The target is the bacteriocin transport accessory protein from Facklamia: MTTENEFLQIAEASFQAVDAEQAQALLDKKAGDLIFVARETCPYCRKFIKRLAKTTEEHSIPVYFLHSQVDDPAQSEATQALRDRYDLKTVPSLIYQDQEGVHTVSDSSMKPEDILAFLNR

The starting nanobody, numbered sequentially rather than by an antibody scheme: EVQLVESGGGLVQPGGSLRLSCAASGFTSHALTMSWVRQAPGKGLEWVATIYIYINRTDYVDSVKGRFTISRDNAKKSLYLQMNSLRAEDTAVYYCARGGEYLRSLDYRGQGTLVTVSS

Nothing here is measured; all structures and effects on binding are a model's predictions.

## Variant 1: position 56

Serine in place of the binder's Asn56 is predicted to be helpful. In CDR2, asparagine hydrogen-bonds to target Asp71. Serine keeps that link and adds a backbone hydrogen bond, perhaps because a shorter side chain lets the loop approach more closely. CDR1 contacts also rearrange, and this variant becomes the incumbent, the best design so far.

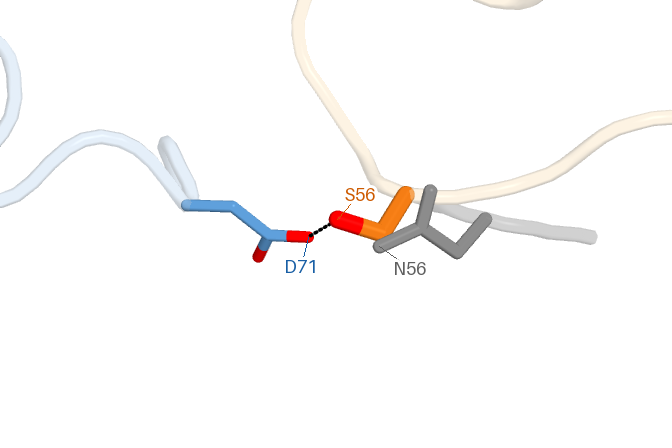
Serine (orange) in place of Asn56 (gray), beside target Asp71 (blue). Throughout, dashed lines are the polar contacts of just the one model drawn; the text counts only contacts that most of the models share.

## Variant 2: positions 32 and 102

Arginine in place of Leu32, with serine in place of Tyr102, is far inferior to the incumbent by the score. The CDR1 leucine lies against target Leu8, Ala11, Glu12, Ala17 and Phe65, and the CDR3 tyrosine against target Gln9. No reliable binding geometry emerges. Burying a charge in a largely nonpolar patch is a plausible cause, though either substitution could contribute.

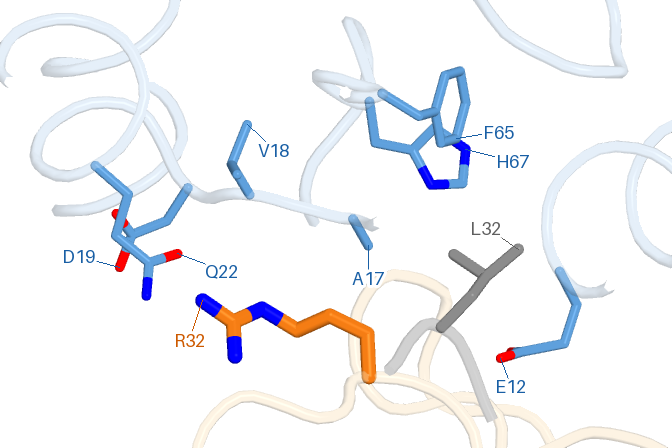
Arginine in place of Leu32, overlaid on the earlier pose near target Glu12, Ala17 and Phe65.

## Variant 3: positions 31, 52 and 98

Methionine in place of Ala31, isoleucine in place of Tyr52 and glycine in place of Arg98 are together predicted to be very harmful. Ala31 only grazes the target, but Tyr52 rests on target Leu8, and Arg98 forms a salt bridge with target Glu12. Glycine cannot supply that charge, although with three changes and an uncertain placement, blame cannot be assigned.

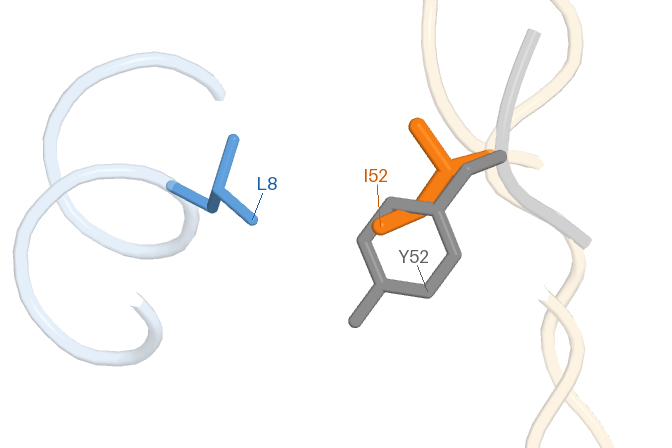
Isoleucine in place of Tyr52, overlaid on the earlier pose beside target Leu8.

## Variant 4: positions 54 and 55

With leucine in place of Tyr54 and tyrosine in place of Ile55, the binder is far inferior by the score. Tyr54 contacts target Ala17, Asp19 and His67, while Ile55 skims target Glu40, His67, Gln69 and Asp71. The model cannot place this variant confidently; a rigid ring at 55 may fit poorly.

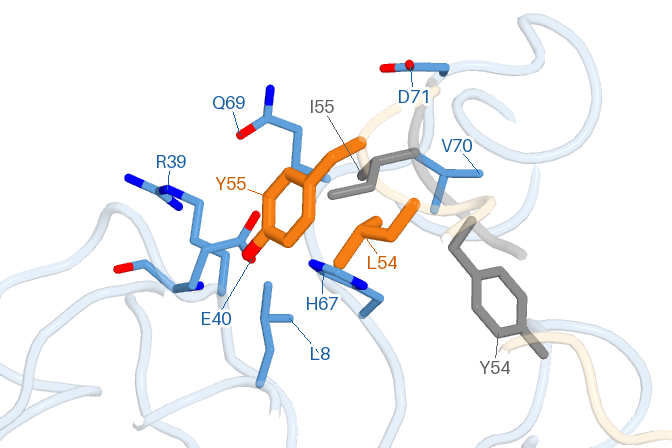
Leucine in place of Tyr54 and tyrosine in place of Ile55, overlaid on the earlier pose near target Glu40, His67 and Asp71.

## Variant 5: position 30

Asparagine in place of His30 is predicted to be harmful. This CDR1 histidine touches target Gln16 and hydrogen-bonds to the backbone of target Ala17. Asparagine keeps the former contact but exchanges the Ala17 bonds for one to target Gln22, apparently a poor trade.

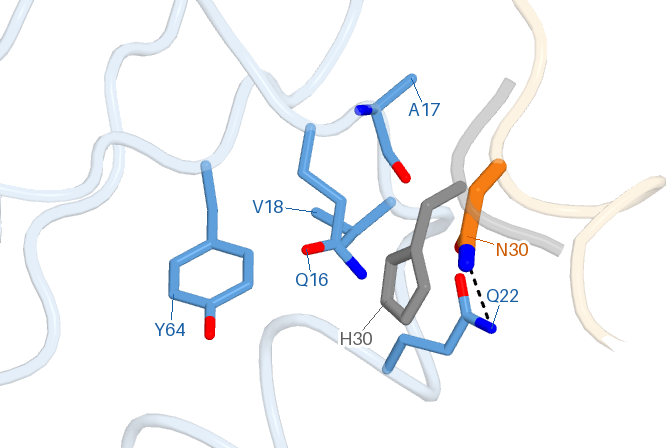
Asparagine in place of His30, near target Gln16, Ala17 and Gln22.

## Variant 6: position 54

Alanine in place of Tyr54 is predicted to be harmless, about level with the incumbent. The ring's contacts disappear, but alanine touches target Val70 and preserves the backbone hydrogen bond to target Asp71. Binder Tyr52 gains contacts as His30 loses some. The ring therefore seems dispensable, but without a gain the incumbent stays.

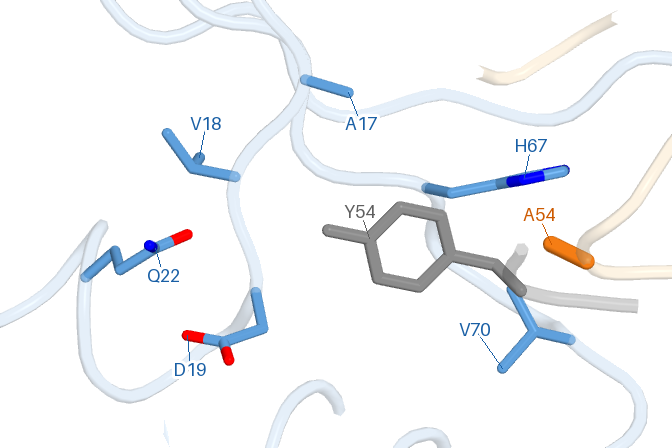
Alanine in place of Tyr54, near target Ala17, Asp19, His67 and Val70.

## Variant 7: positions 30 and 33

Pairing asparagine in place of His30 with serine in place of Thr33 is inferior by the score. Serine retains threonine's hydroxyl and its hydrogen bonds to target Glu12, whereas asparagine hardly reaches target Gln16 and Ala17. Position 30 is the likelier cause, since that substitution is unfavorable alone.

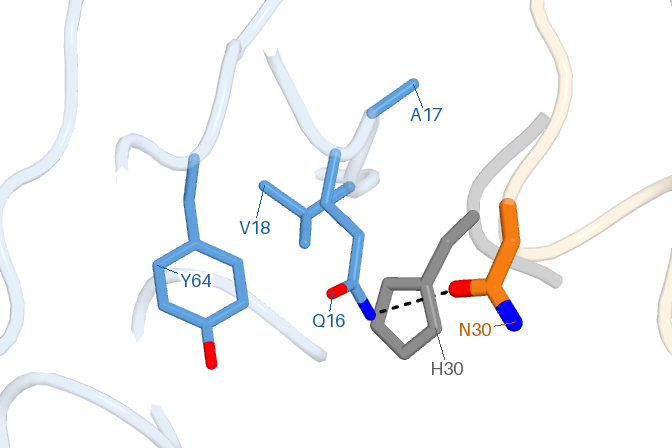
Asparagine in place of His30, near target Gln16, Ala17 and Val18.

## Variant 8: positions 30 and 33

Isoleucine in place of His30 and asparagine in place of Thr33 are predicted to be very harmful. The original residues hydrogen-bond to target Ala17 and Glu12, respectively, and the variant has no dependable pose. Isoleucine's side chain cannot hydrogen-bond and asparagine's has a different reach from threonine's, so both attachments may suffer.

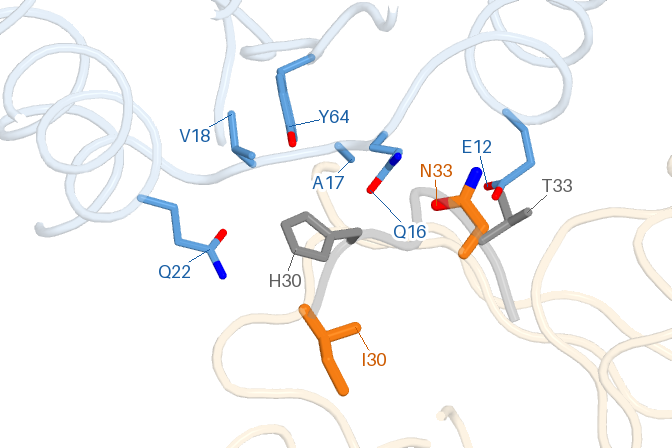
Isoleucine in place of His30 and asparagine in place of Thr33, overlaid on the earlier pose near target Glu12 and Ala17.

## Variant 9: positions 104, 105 and 107

Lysine in place of Arg104, tyrosine in place of Ser105 and alanine in place of Asp107 make a variant far superior by the score. None of the old CDR3 residues holds a steady target contact. Tyr105 now lies across target Glu6, Gln9 and Ile10 and hydrogen-bonds to Glu6, while Lys104 only brushes that glutamate and Ala107 makes no lasting contact.

A broad ring with a polar tip plausibly suits this partly polar helix, but the pose also shifts and no substitution is isolated. All three carry forward.

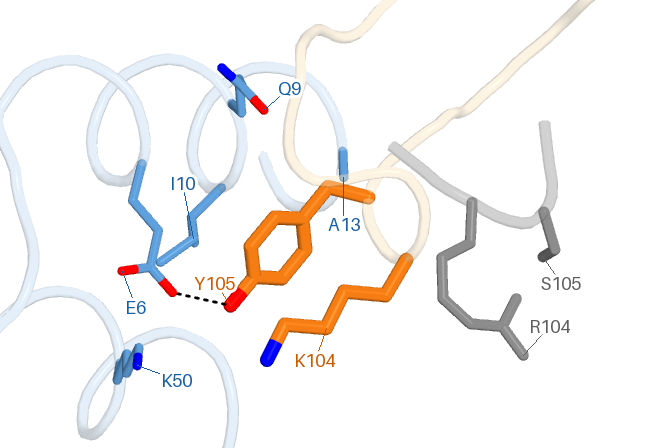
Tyrosine in place of Ser105 and lysine in place of Arg104, with the old binder overlaid on the new pose, near target Glu6, Gln9, Ile10 and Lys50.

## Variant 10: positions 54 and 55

Threonine in place of Tyr54, with arginine in place of Ile55, is superior to the new incumbent by the score. Threonine keeps the contacts with target Val70 and Asp71 and adds a hydrogen bond to target His67. Where isoleucine made only glancing contact, arginine forms salt bridges with target Glu40 and Asp71.

Matching this acidic patch may outweigh the loss of binder Ser56's bonds to target Asp71 and binder Arg57's salt bridge to target Glu4. Both substitutions join the incumbent.

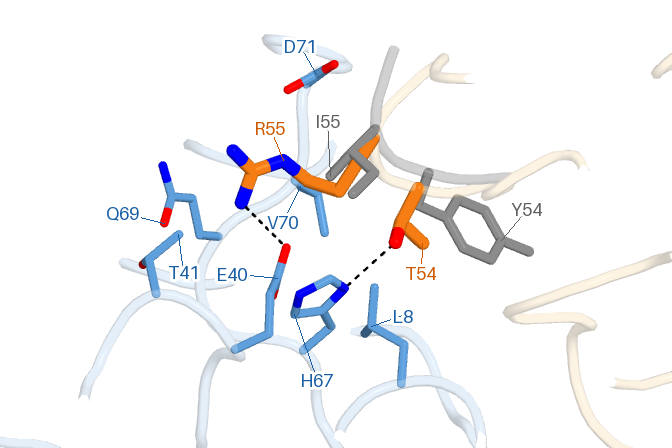
Arginine in place of Ile55 and threonine in place of Tyr54, near target Glu40, His67 and Asp71.

## Variant 11: position 32

Glutamine in place of Leu32 is predicted to be very harmful. Leucine nestles against target Ala11, Glu12, Ala17 and Phe65, and with glutamine the model finds no convincing complex. The side chains are similar in size, which suggests that this patch needs a hydrophobic partner.

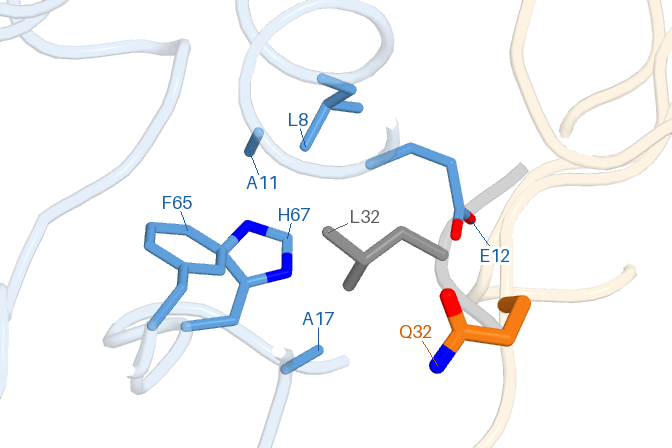
Glutamine in place of Leu32, overlaid on the earlier pose near target Ala11, Ala17 and Phe65.

## Variant 12: positions 55 and 104

Alanine in place of Arg55 plus aspartate in place of Lys104 is far inferior by the score. Alanine cannot form the salt bridges to target Glu40 and Asp71. Aspartate might be expected to relieve repulsion near target Lys50, yet no trustworthy pose results, and the two effects cannot be separated.

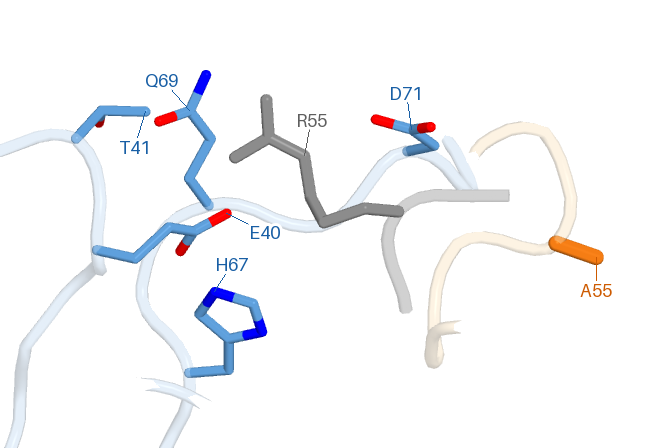
Alanine in place of Arg55, overlaid on the earlier pose near target Glu40 and Asp71.

## Variant 13: position 33

Histidine in place of Thr33 is predicted to be very harmful. Threonine touches target Leu8 and bonds to target Glu12 through both backbone and side chain. The variant's placement is unresolved; a stiff imidazole ring probably cannot reproduce that compact arrangement.

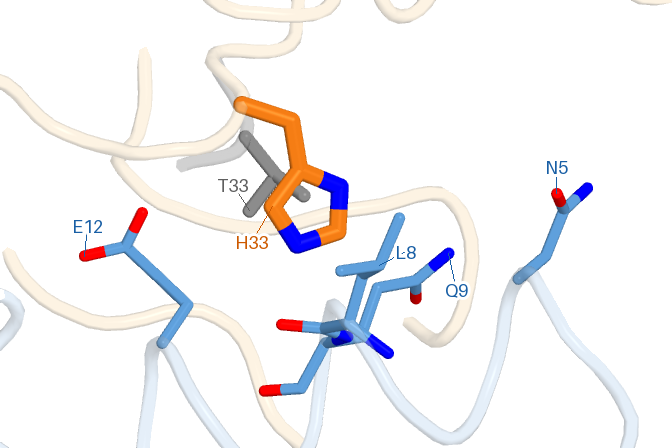
Histidine in place of Thr33, overlaid on the earlier pose near target Leu8 and Glu12.

## Variant 14: positions 59 and 99

With glutamate in place of Asp59 and aspartate in place of Gly99, the design is far inferior by the score. Asp59 hydrogen-bonds to target Asn5, and Gly99 sits just within reach of target Gln9 and Glu12. A carboxylate at 99 could crowd and repel Glu12, but this paired change yields no reliable structure to support the idea.

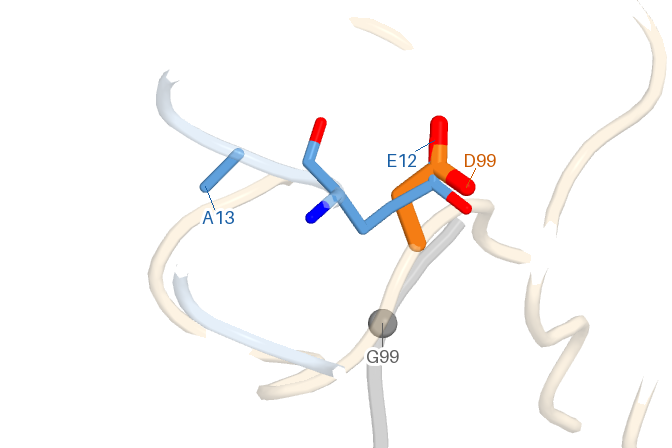
Aspartate in place of Gly99, overlaid on the earlier pose near target Glu12 and Ala13.

## Variant 15: position 30

Asparagine in place of His30, now on the current incumbent, is predicted to be very harmful. Histidine here contacts target Ala17, Asp19 and Gln22, whereas asparagine holds no steady contact. The pose shifts, and binder Thr54 loses target His67 and Val70. The penalty exceeds that in variant 5, showing how a substitution's cost can depend on its background.

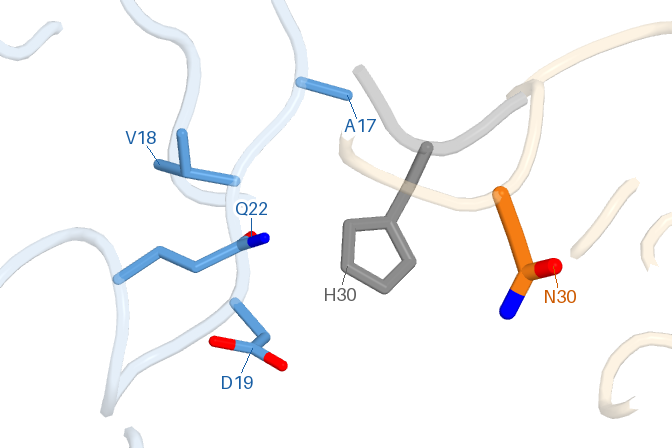
Asparagine in place of His30, near target Ala17, Asp19 and Gln22.

## Variant 16: positions 33, 55 and 105

Methionine in place of Thr33, isoleucine in place of Arg55 and glycine in place of Tyr105 are jointly inferior by the score. Methionine lies along the target helix without threonine's bonds to target Glu12, isoleucine trades the salt bridges for contact with target Leu8, and glycine replaces none of tyrosine's contacts. Binder Ser56 and Arg57 regain their earlier interactions, which may soften the loss.

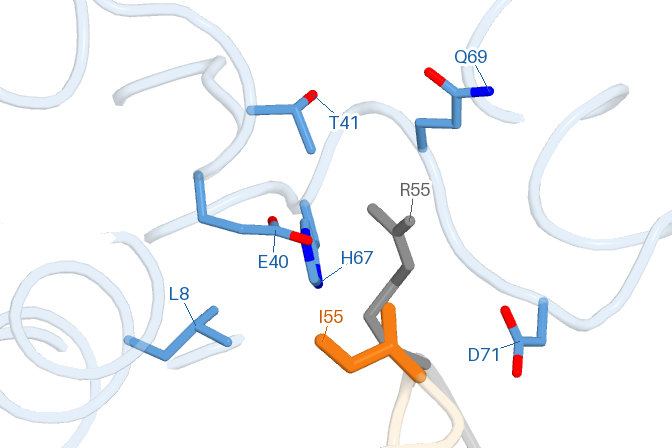
Isoleucine in place of Arg55, near target Leu8, Glu40 and Asp71.

## What the predictions favor

The best design is variant 10, far superior to the start by the score, with a confidently modelled interface. It carries Thr54, Arg55, Ser56, Lys104, Tyr105 and Ala107.

Its sequence is: EVQLVESGGGLVQPGGSLRLSCAASGFTSHALTMSWVRQAPGKGLEWVATIYITRSRTDYVDSVKGRFTISRDNAKKSLYLQMNSLRAEDTAVYYCARGGEYLKYLAYRGQGTLVTVSS

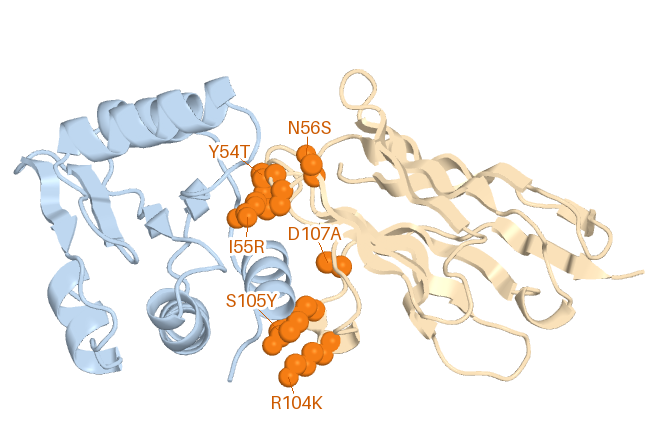
The final complex, with the target pale blue, the binder pale orange and side chains that differ from the start as orange spheres.

In CDR1, the predictions favor histidine at 30 beside target Ala17 and Gln22, hydrophobic leucine at 32 against target Phe65, and a small hydroxyl side chain at 33 for target Glu12. In CDR2, they favor serine over asparagine at 56, a backbone bond from 54 to target Asp71 with no need for a ring, and a long positive side chain at 55 for target Glu40 and Asp71. In CDR3, they favor arginine at 98 opposite target Glu12, and tyrosines at 102 and 105 along the target helix around Gln9. Support for 55, 98, 102 and 105 comes only from combined substitutions.

The changes to avoid are polar or charged residues at 32, asparagine at 30, histidine at 33 and, less certainly, an acid at 99 or removal of the arginines at 55 and 98.